Q: The target is an ATPase from Hyphomicrobiales, possibly a single domain of it: MRNPLLIVLSGCSGGGKSTILDALRNKGFPTIDEPGRRIVRHEMKQGGKSLPWDDPEAFARAAIDLAIEDHEAARAQGGVVFFDRSLIDAASFLRVVTGEESTSLIERYPYARSVFLTPPWQEIYVTDAERKHGFDDAIAEYERLVRDYSALGYEPIILPKTGVRERVDFILDALEA

The starting minibinder is: RLSEEEKELIEMAMLALQAKELVKQLSKGDGPDADELEKRLDDLIDQLPALYPDFVRFLKRLRRRRRRRRRR

Predicted complex (target, then binder):
């Protein structure tokens, strides 16, 4: 079952998602920061090992737990909330690490049917100067996420390659239909 | 010289070290550049999800090499 108030933004790294979420927040919409970002910052601050480069399974399971907490808190709020990635993104990584499927878990925490994904967009893609292969990785990530959301019955909606205001208008217009 | 596998492993390790160094600098409250350091850390972390399969693949390769060497 879907919950039309819980709106997910996902897609490739470097595709402009954080800028969109900033703009939505500035319009007064509640947003929930990416579970992975929060775990990385927490573990590095505490000297923990639940990091993608140390213990990716522990990291993925922590991201799942945090995404569930986020979902429950957003549901209890009762209004529209935008998520920076979702339980589905975290489960997708757990499958990469372990091969474990999380379908029955995901079904307990429904999001809106329409999921907005940032596509690979070379002209705005920015990598750390030390990384050589980032755009190809971003394409692969995007394709995996399109498949994973689609396989779970969600409808990926690919954001246009336009400026942030137009992207936000696109999202809000789609939600009003 | 270094194999492609070893070059990729080194690249991943260097990204992790960059992130750790930025967090350390932020913990110390190092001057008026805190906003720029926060942005750099966010940009680095935002790139990480695309790299997760690479980290997994290389960690599995590293563990297999360690097991072979210890069994000898």
């Amino acid at each position: 079952m879907r919950n039309p108030l819980l709106i997910v933004l996902s897609g490739c790294s470097g595709g402009g998602k954080s800028t969109i979420l900033d703009a939505l927040r500035n319009k007064g919409f509640p947003t929930i920061d990416e579970p992975g970002r929060r775990i990385v910052r927490h573990e590095m601050k505490q000297g923990g090992k639940s990091l993608p480069w140390d213990d990716p399974e522990a990291f993925a399971r922590a991201a799942i737990d945090l995404a569930i907490e986020d979902h429950e808190a957003a549901r209890a709020q009762g209004g529209v909330v935008f998520f920076d990635r979702s339980l589905i993104d975290a489960a997708s990584f757990l499958r990469v690490v372990t091969g474990e499927e999380s379908t029955s878990l995901i079904e307990r925490y429904p999001y809106a049917r329409s999921v907005f994904l940032t596509p690979p967009w070379q002209e705005i893609y920015v990598t750390d100067a030390e990384r050589k292969h980032g755009f190809d990785d971003a394409i692969a990530e995007y394709e995996r996420l399109v498949r994973d959301y689609s396989a779970l019955g969600y409808e990926p909606i690919i954001l246009p390659k336009t400026g942030v205001r137009e992207r936000v208008d696109f999202i809000l217009d789609a939600l009003e239909a | 010289r270094l194999s492609e596998e070893e070059k990729e492993l080194i690249e991943m390790a260097m990204l992790a070290l960059q992130a750790k160094e930025l967090v350390k600098q932020l913990s110390k409250g190092d001057g008026p550049d805190a906003d720029e350091l926060e942005k750099r850390l966010d940009d680095l972390i935002d790139q990480l999800p695309a790299l997760y399969p690479d980290f997994v693949r290389f960690l599995k390769r590293l563990r297999r090499r360690r097991r072979r060497r210890r069994r000898r």

A: Every structure and outcome here is a prediction from modeled complexes, with nothing measured.

Q: What happens with Q18N and E38M in the binder?

A: The variant ranks lower than the start. Q18, in the first helix, only grazes the target's D128 and E130, while E38, in the second, forms a salt bridge with the target's R41. Uncharged methionine cannot keep that bridge, a plausible cost, though the variant has no reliable pose to confirm it.

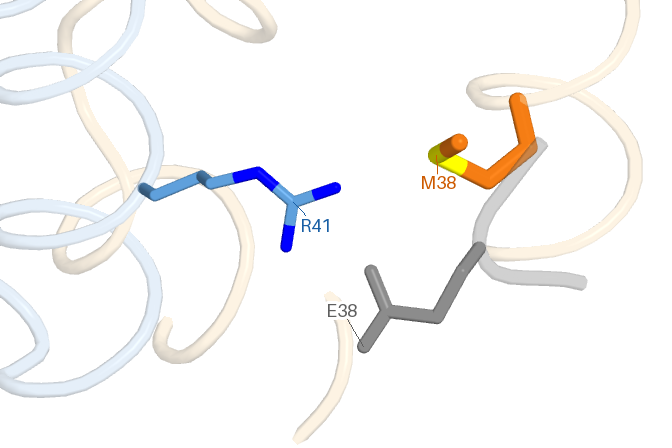
E38M on the earlier pose near R41, with the old side chain gray, the new one orange and target residues blue. The close-ups each come from a single predicted structure, whose polar contacts are dashed; only those that persist from model to model count as bonds in the text.

Q: How about A50E with L59V?

A: This pair is computed to be unfavorable, and its placement is uncertain. The binder's A50 makes a backbone hydrogen bond with the target's S13 and rests against D137 and E141, so glutamate would bring negative charge to an acidic spot. Valine shortens L59, which lies against the target's W53 and P56. Either substitution could be responsible.

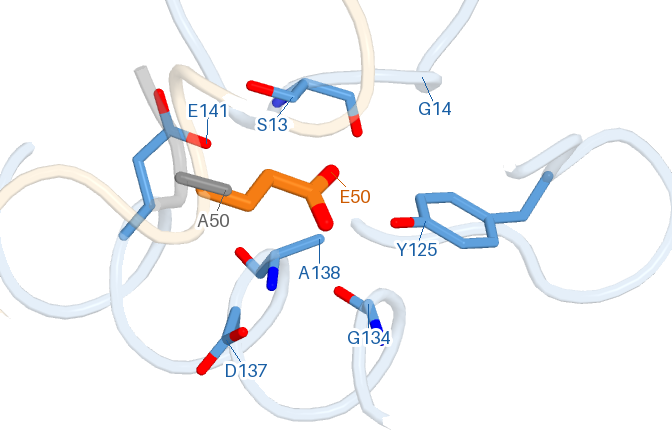
A50E on the earlier pose, near the target's S13, D137 and E141.

Q: And D42N with D54A?

A: The variant ranks higher and becomes the best design so far. The binder's D42 trades its salt bridge with the target's R41 for a hydrogen bond from asparagine. Its D54 sits near the target's D137, a like charge, whereas alanine makes no lasting contact. Relief of that repulsion may help, but the two substitutions are not tested apart.

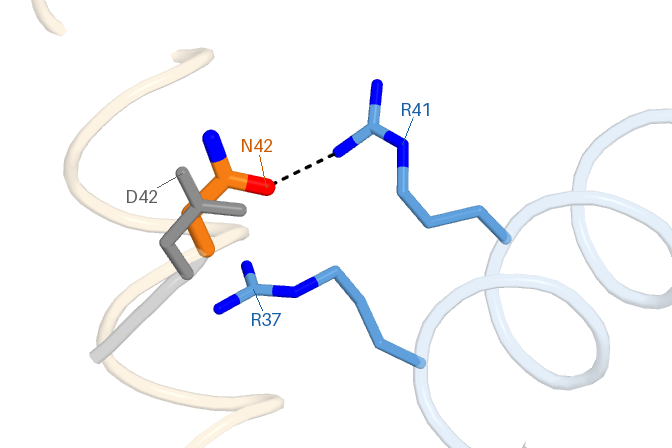
D42N beside the target's R37 and R41.

Q: On that new background, what do E38I and R57H do?

A: They are computed to be strongly unfavorable. Isoleucine removes the charge that pairs with the target's R41, while the binder's R57 has no steady contact to lose. No dependable pose emerges, but the missing salt bridge is the likelier cause.

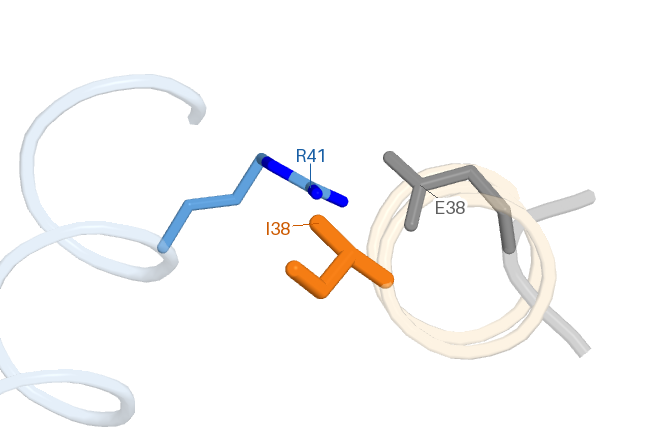
E38I on the earlier pose, beside the target's R41.

Q: What about E38K with K60R?

A: This variant ranks far lower, with no trustworthy pose. Lysine puts a positive charge where glutamate meets the target's R41, presumably turning attraction into repulsion. K60R keeps the charge of a residue that just brushes the target's V97, so it seems the milder substitution.

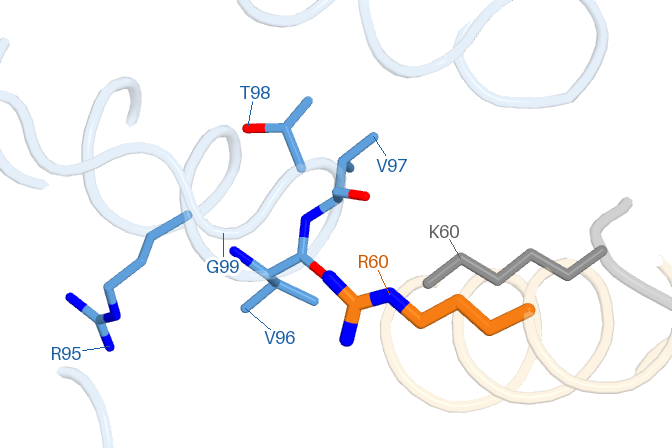
K60R near the target's V96, V97 and T98.

Q: How do E8D and P49A fare?

A: They rank much lower, and the binder's position is unresolved. Its E8 lies near the target's D137, and aspartate retains that like charge. Its P49 nestles against the target's R85. Alanine gives up the proline ring and its hold on the backbone, which may spoil the local fit.

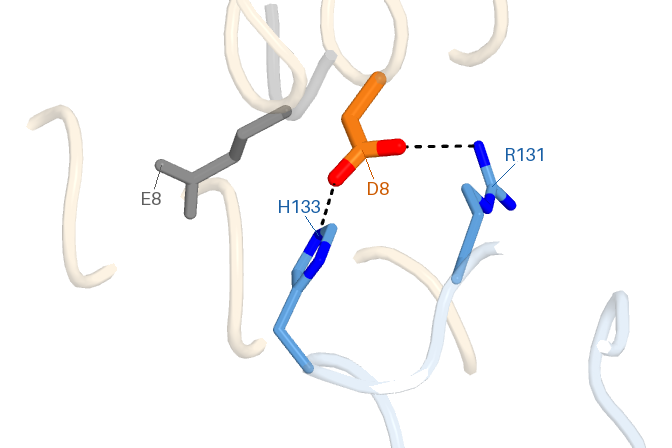
E8D near the target's R131 and H133.

Q: What comes of V23F with R63Q?

A: The pair is computed to be favorable and is carried forward. In the first helix, V23 touches the target's M44, and the larger phenylalanine reaches both M44 and K45. Position 63 has no stable contact before or after. Elsewhere, the binder's M14 meets the target's E130, A19 leaves M44, and E8 no longer sits near D137. The ring's wider packing is a reasonable explanation, though R63Q may contribute.

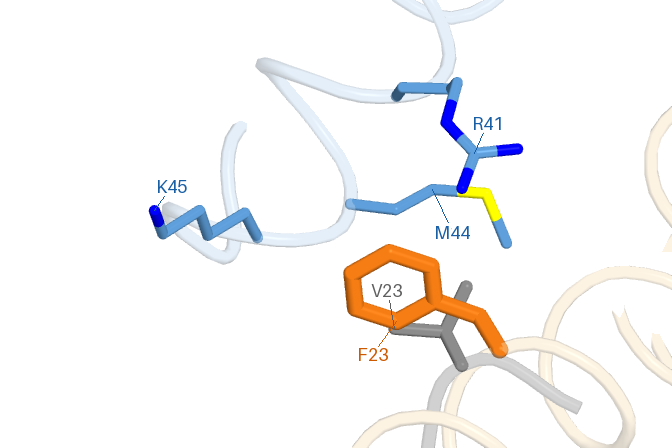
V23F with the target's R41, M44 and K45.

Q: What about P49K together with L59V?

A: The result is strongly unfavorable in the predictions, with no settled pose. Lysine replaces the compact proline with a long, positive side chain beside the target's R85, itself positive. Valine again trims the leucine on the target's W53 and P56, and the two effects cannot be separated here.

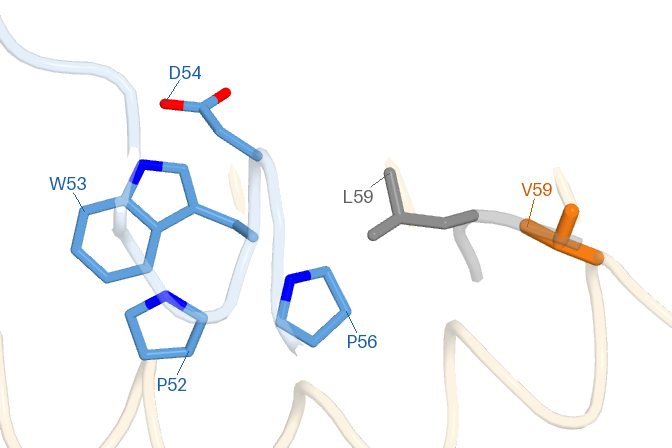
L59V on the earlier pose, near the target's W53, D54 and P56.

Q: And E11L with A50I?

A: These rank far below the best design so far. The binder's E11 touches the target's E130 and R131, forming a salt bridge with the latter that leucine cannot make. A50 fits against the target's S13, D137, A138 and E141, where branched isoleucine may be too bulky. Without a credible pose, both remain inferences.

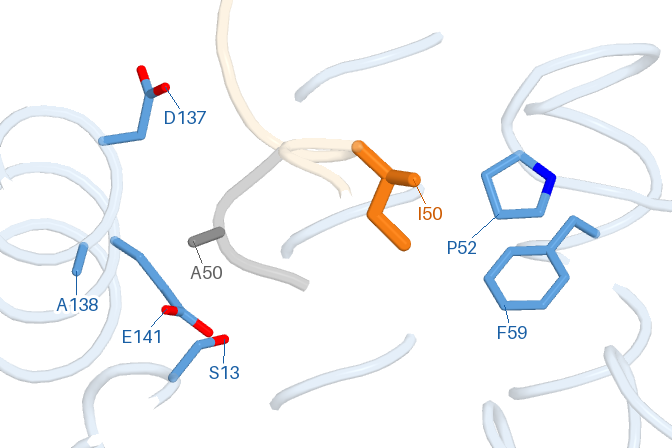
A50I on the earlier pose, among the target's S13, D137, A138 and E141.

Q: How does L9H do with L59V?

A: This variant ranks far higher and is the new best design so far. Position 9 makes no steady target contact as leucine or histidine. V59 keeps the packing on the target's W53 and P56 and adds D54, while the binder's M14 loses touch with E130. These modest shifts do not explain so large a gain. Still, valine can evidently suit position 59, which points suspicion at its earlier partners, A50E and P49K, although the backgrounds differ.

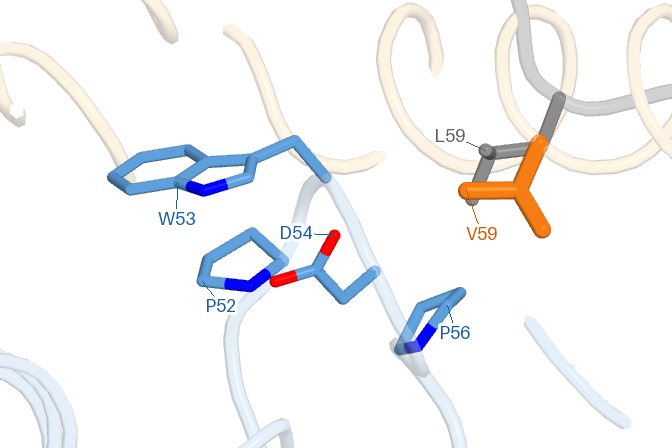
L59V against the target's P52, W53, D54 and P56.

Q: From there, what do E38Q and P49F give?

A: They are computed to be very unfavorable, and no convincing pose is found. Glutamine keeps roughly the shape of E38 but lacks the charge for a salt bridge with the target's R41. Phenylalanine puts a large ring where proline fits against R85, possibly crowding the site.

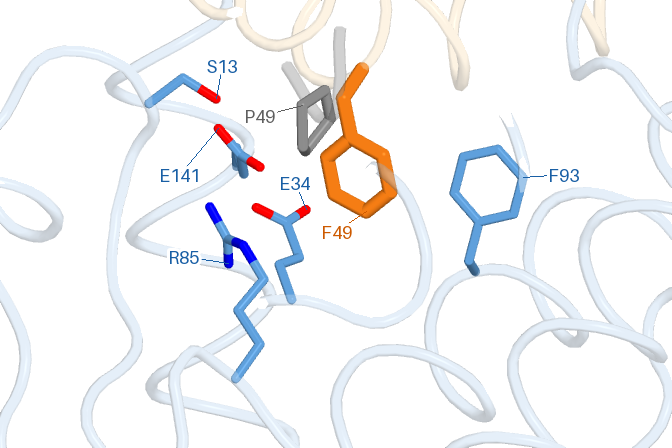
P49F near the target's S13, E34, R85 and F93.

Q: What if P49F is paired with L41V?

A: That also ranks far lower, again with uncertain placement. The binder's L41 only skims the target's R41, so shortening it sacrifices little contact. P49F is common to this variant and the previous one, suggesting that the aromatic ring is a poor substitute for proline beside R85.

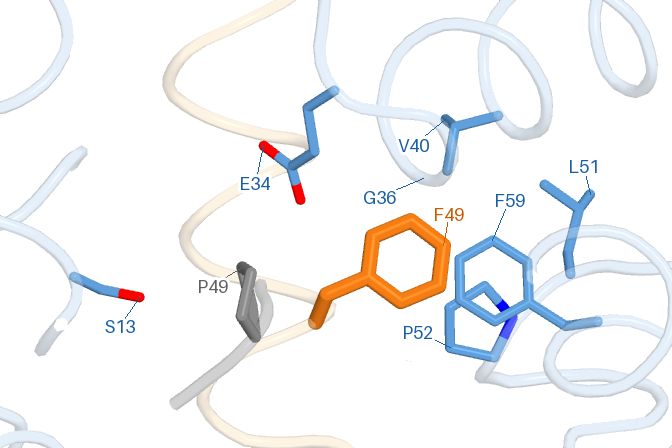
P49F on the earlier pose, near the target's S13, E34, V40 and F59.

Q: What about D46E and F58I?

A: The predictions rank them much lower. The binder's D46 has a salt bridge with the target's R37 and a backbone hydrogen bond with S13, despite lying near the like charge of E34. The longer glutamate keeps the S13 bond and escapes E34, but swaps the bridge for a hydrogen bond to S18. F58 rests on the target's W53, a contact isoleucine loses, and the binder's A19 leaves W53 too. A new hydrogen bond from the binder's K60 to the backbone of V97 apparently cannot offset the losses.

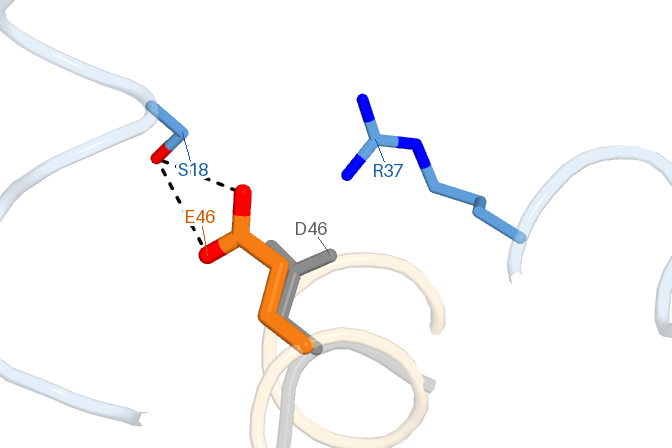
D46E with the target's S18 and R37.

Q: How do E38Q and L41V behave together?

A: They are computed to be unfavorable. Q38 only grazes the target's R41 in place of the salt bridge, and V41 loses the leucine's faint contact. The binder's E11 gains a bridge with R131, and F23 shifts from the target's K45 to R41. The lost charge at 38 probably matters. Each substitution fares worse alongside P49F, further implicating that phenylalanine.

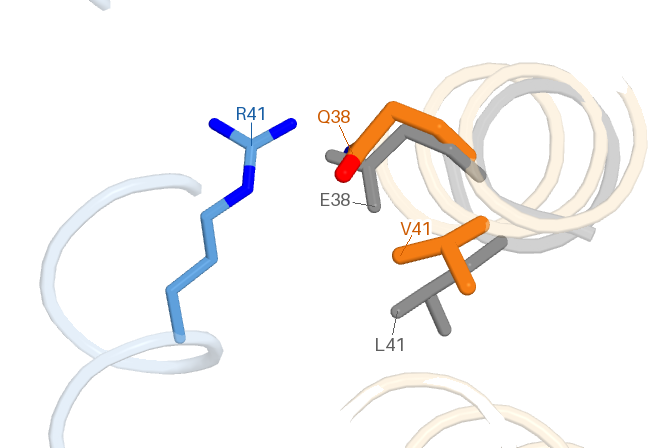
E38Q and L41V beside the target's R41.

Q: And I45Q with L48W?

A: This variant falls far down the ranking and has no reliable pose. The binder's I45 lies against the target's V40 and the side chains of R37 and R41, whose hydrocarbon stems may suit it better than polar glutamine. L48 sits on the target's W53, where tryptophan may not find room.

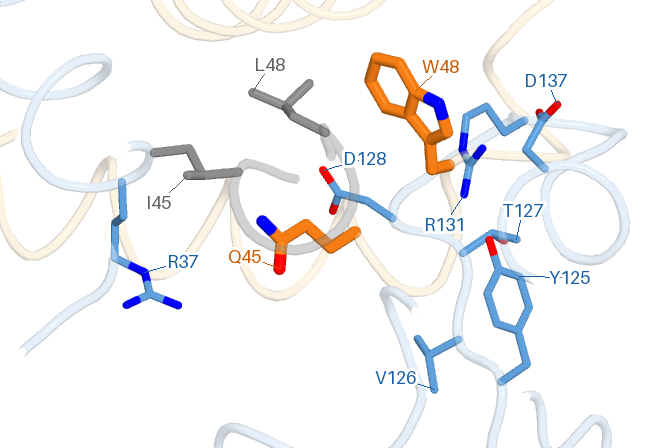
I45Q and L48W on the earlier pose, with the target's R37, Y125, R131 and D137.

Q: What do D46Q and F55I do?

A: They are computed to be highly unfavorable, leaving the pose in doubt. Neutral glutamine cannot form aspartate's salt bridge with the target's R37. Isoleucine removes the aromatic ring that F55 lays against the target's P52 and W53. As with D46E and F58I, an ion pair and aromatic packing are disturbed together, so neither takes sole blame.

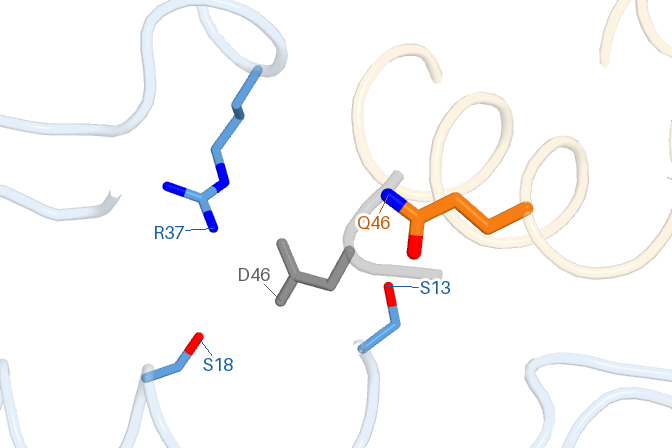
D46Q near the target's S13, S18 and R37.

Q: Which design is best overall?

A: It is the one carrying L9H, V23F, D42N, D54A, L59V and R63Q, which ranks far above the start and has a confidently predicted interface: RLSEEEKEHIEMAMLALQAKELFKQLSKGDGPDADELEKRLNDLIDQLPALYPAFVRFVKRLQRRRRRRRRR

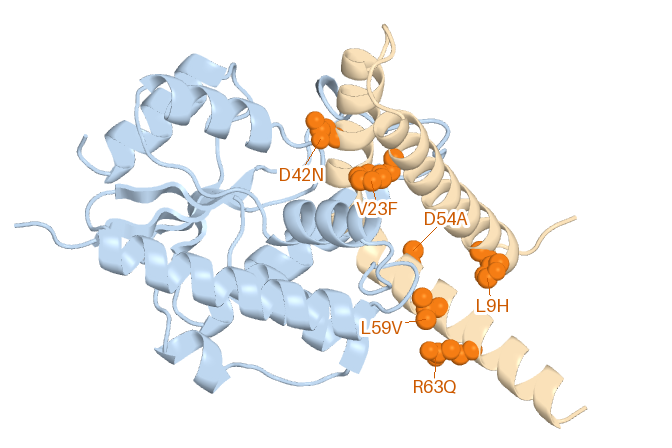
The final complex, with the target pale blue, the binder pale orange and side chains that differ from the start as orange spheres.

Q: What does this target want from a binder?

A: The predictions favor broad nonpolar packing around the target's W53, supplied by the binder's A16, A19, L48, F55, F58 and V59, along with K20. Nearby, the binder's Y52, P53 and V56 cover a patch that includes the target's F59, F93, V96 and V97. Aromatic F23 suits the target's M44 and K45, and hydrophobic I45 fits against R37, V40 and R41.

The favored polar contacts are glutamate at binder position 38 facing R41, aspartate at 46 facing R37, and neutral hydrogen bonds from N42 to R41 and from Q47 to Y125 and R131. Proline at 49 and alanine at 50 keep the binder compact near the target's R85 and S13.

The predictions argue against removing the charge at 38 or 46, replacing P49, enlarging A50, placing acids near the target's D137, or losing the rings at 55 and 58. Since all substitutions come in pairs, these preferences are inferences, best supported at 38 and 49, where several different replacements all appear in lower-ranking variants.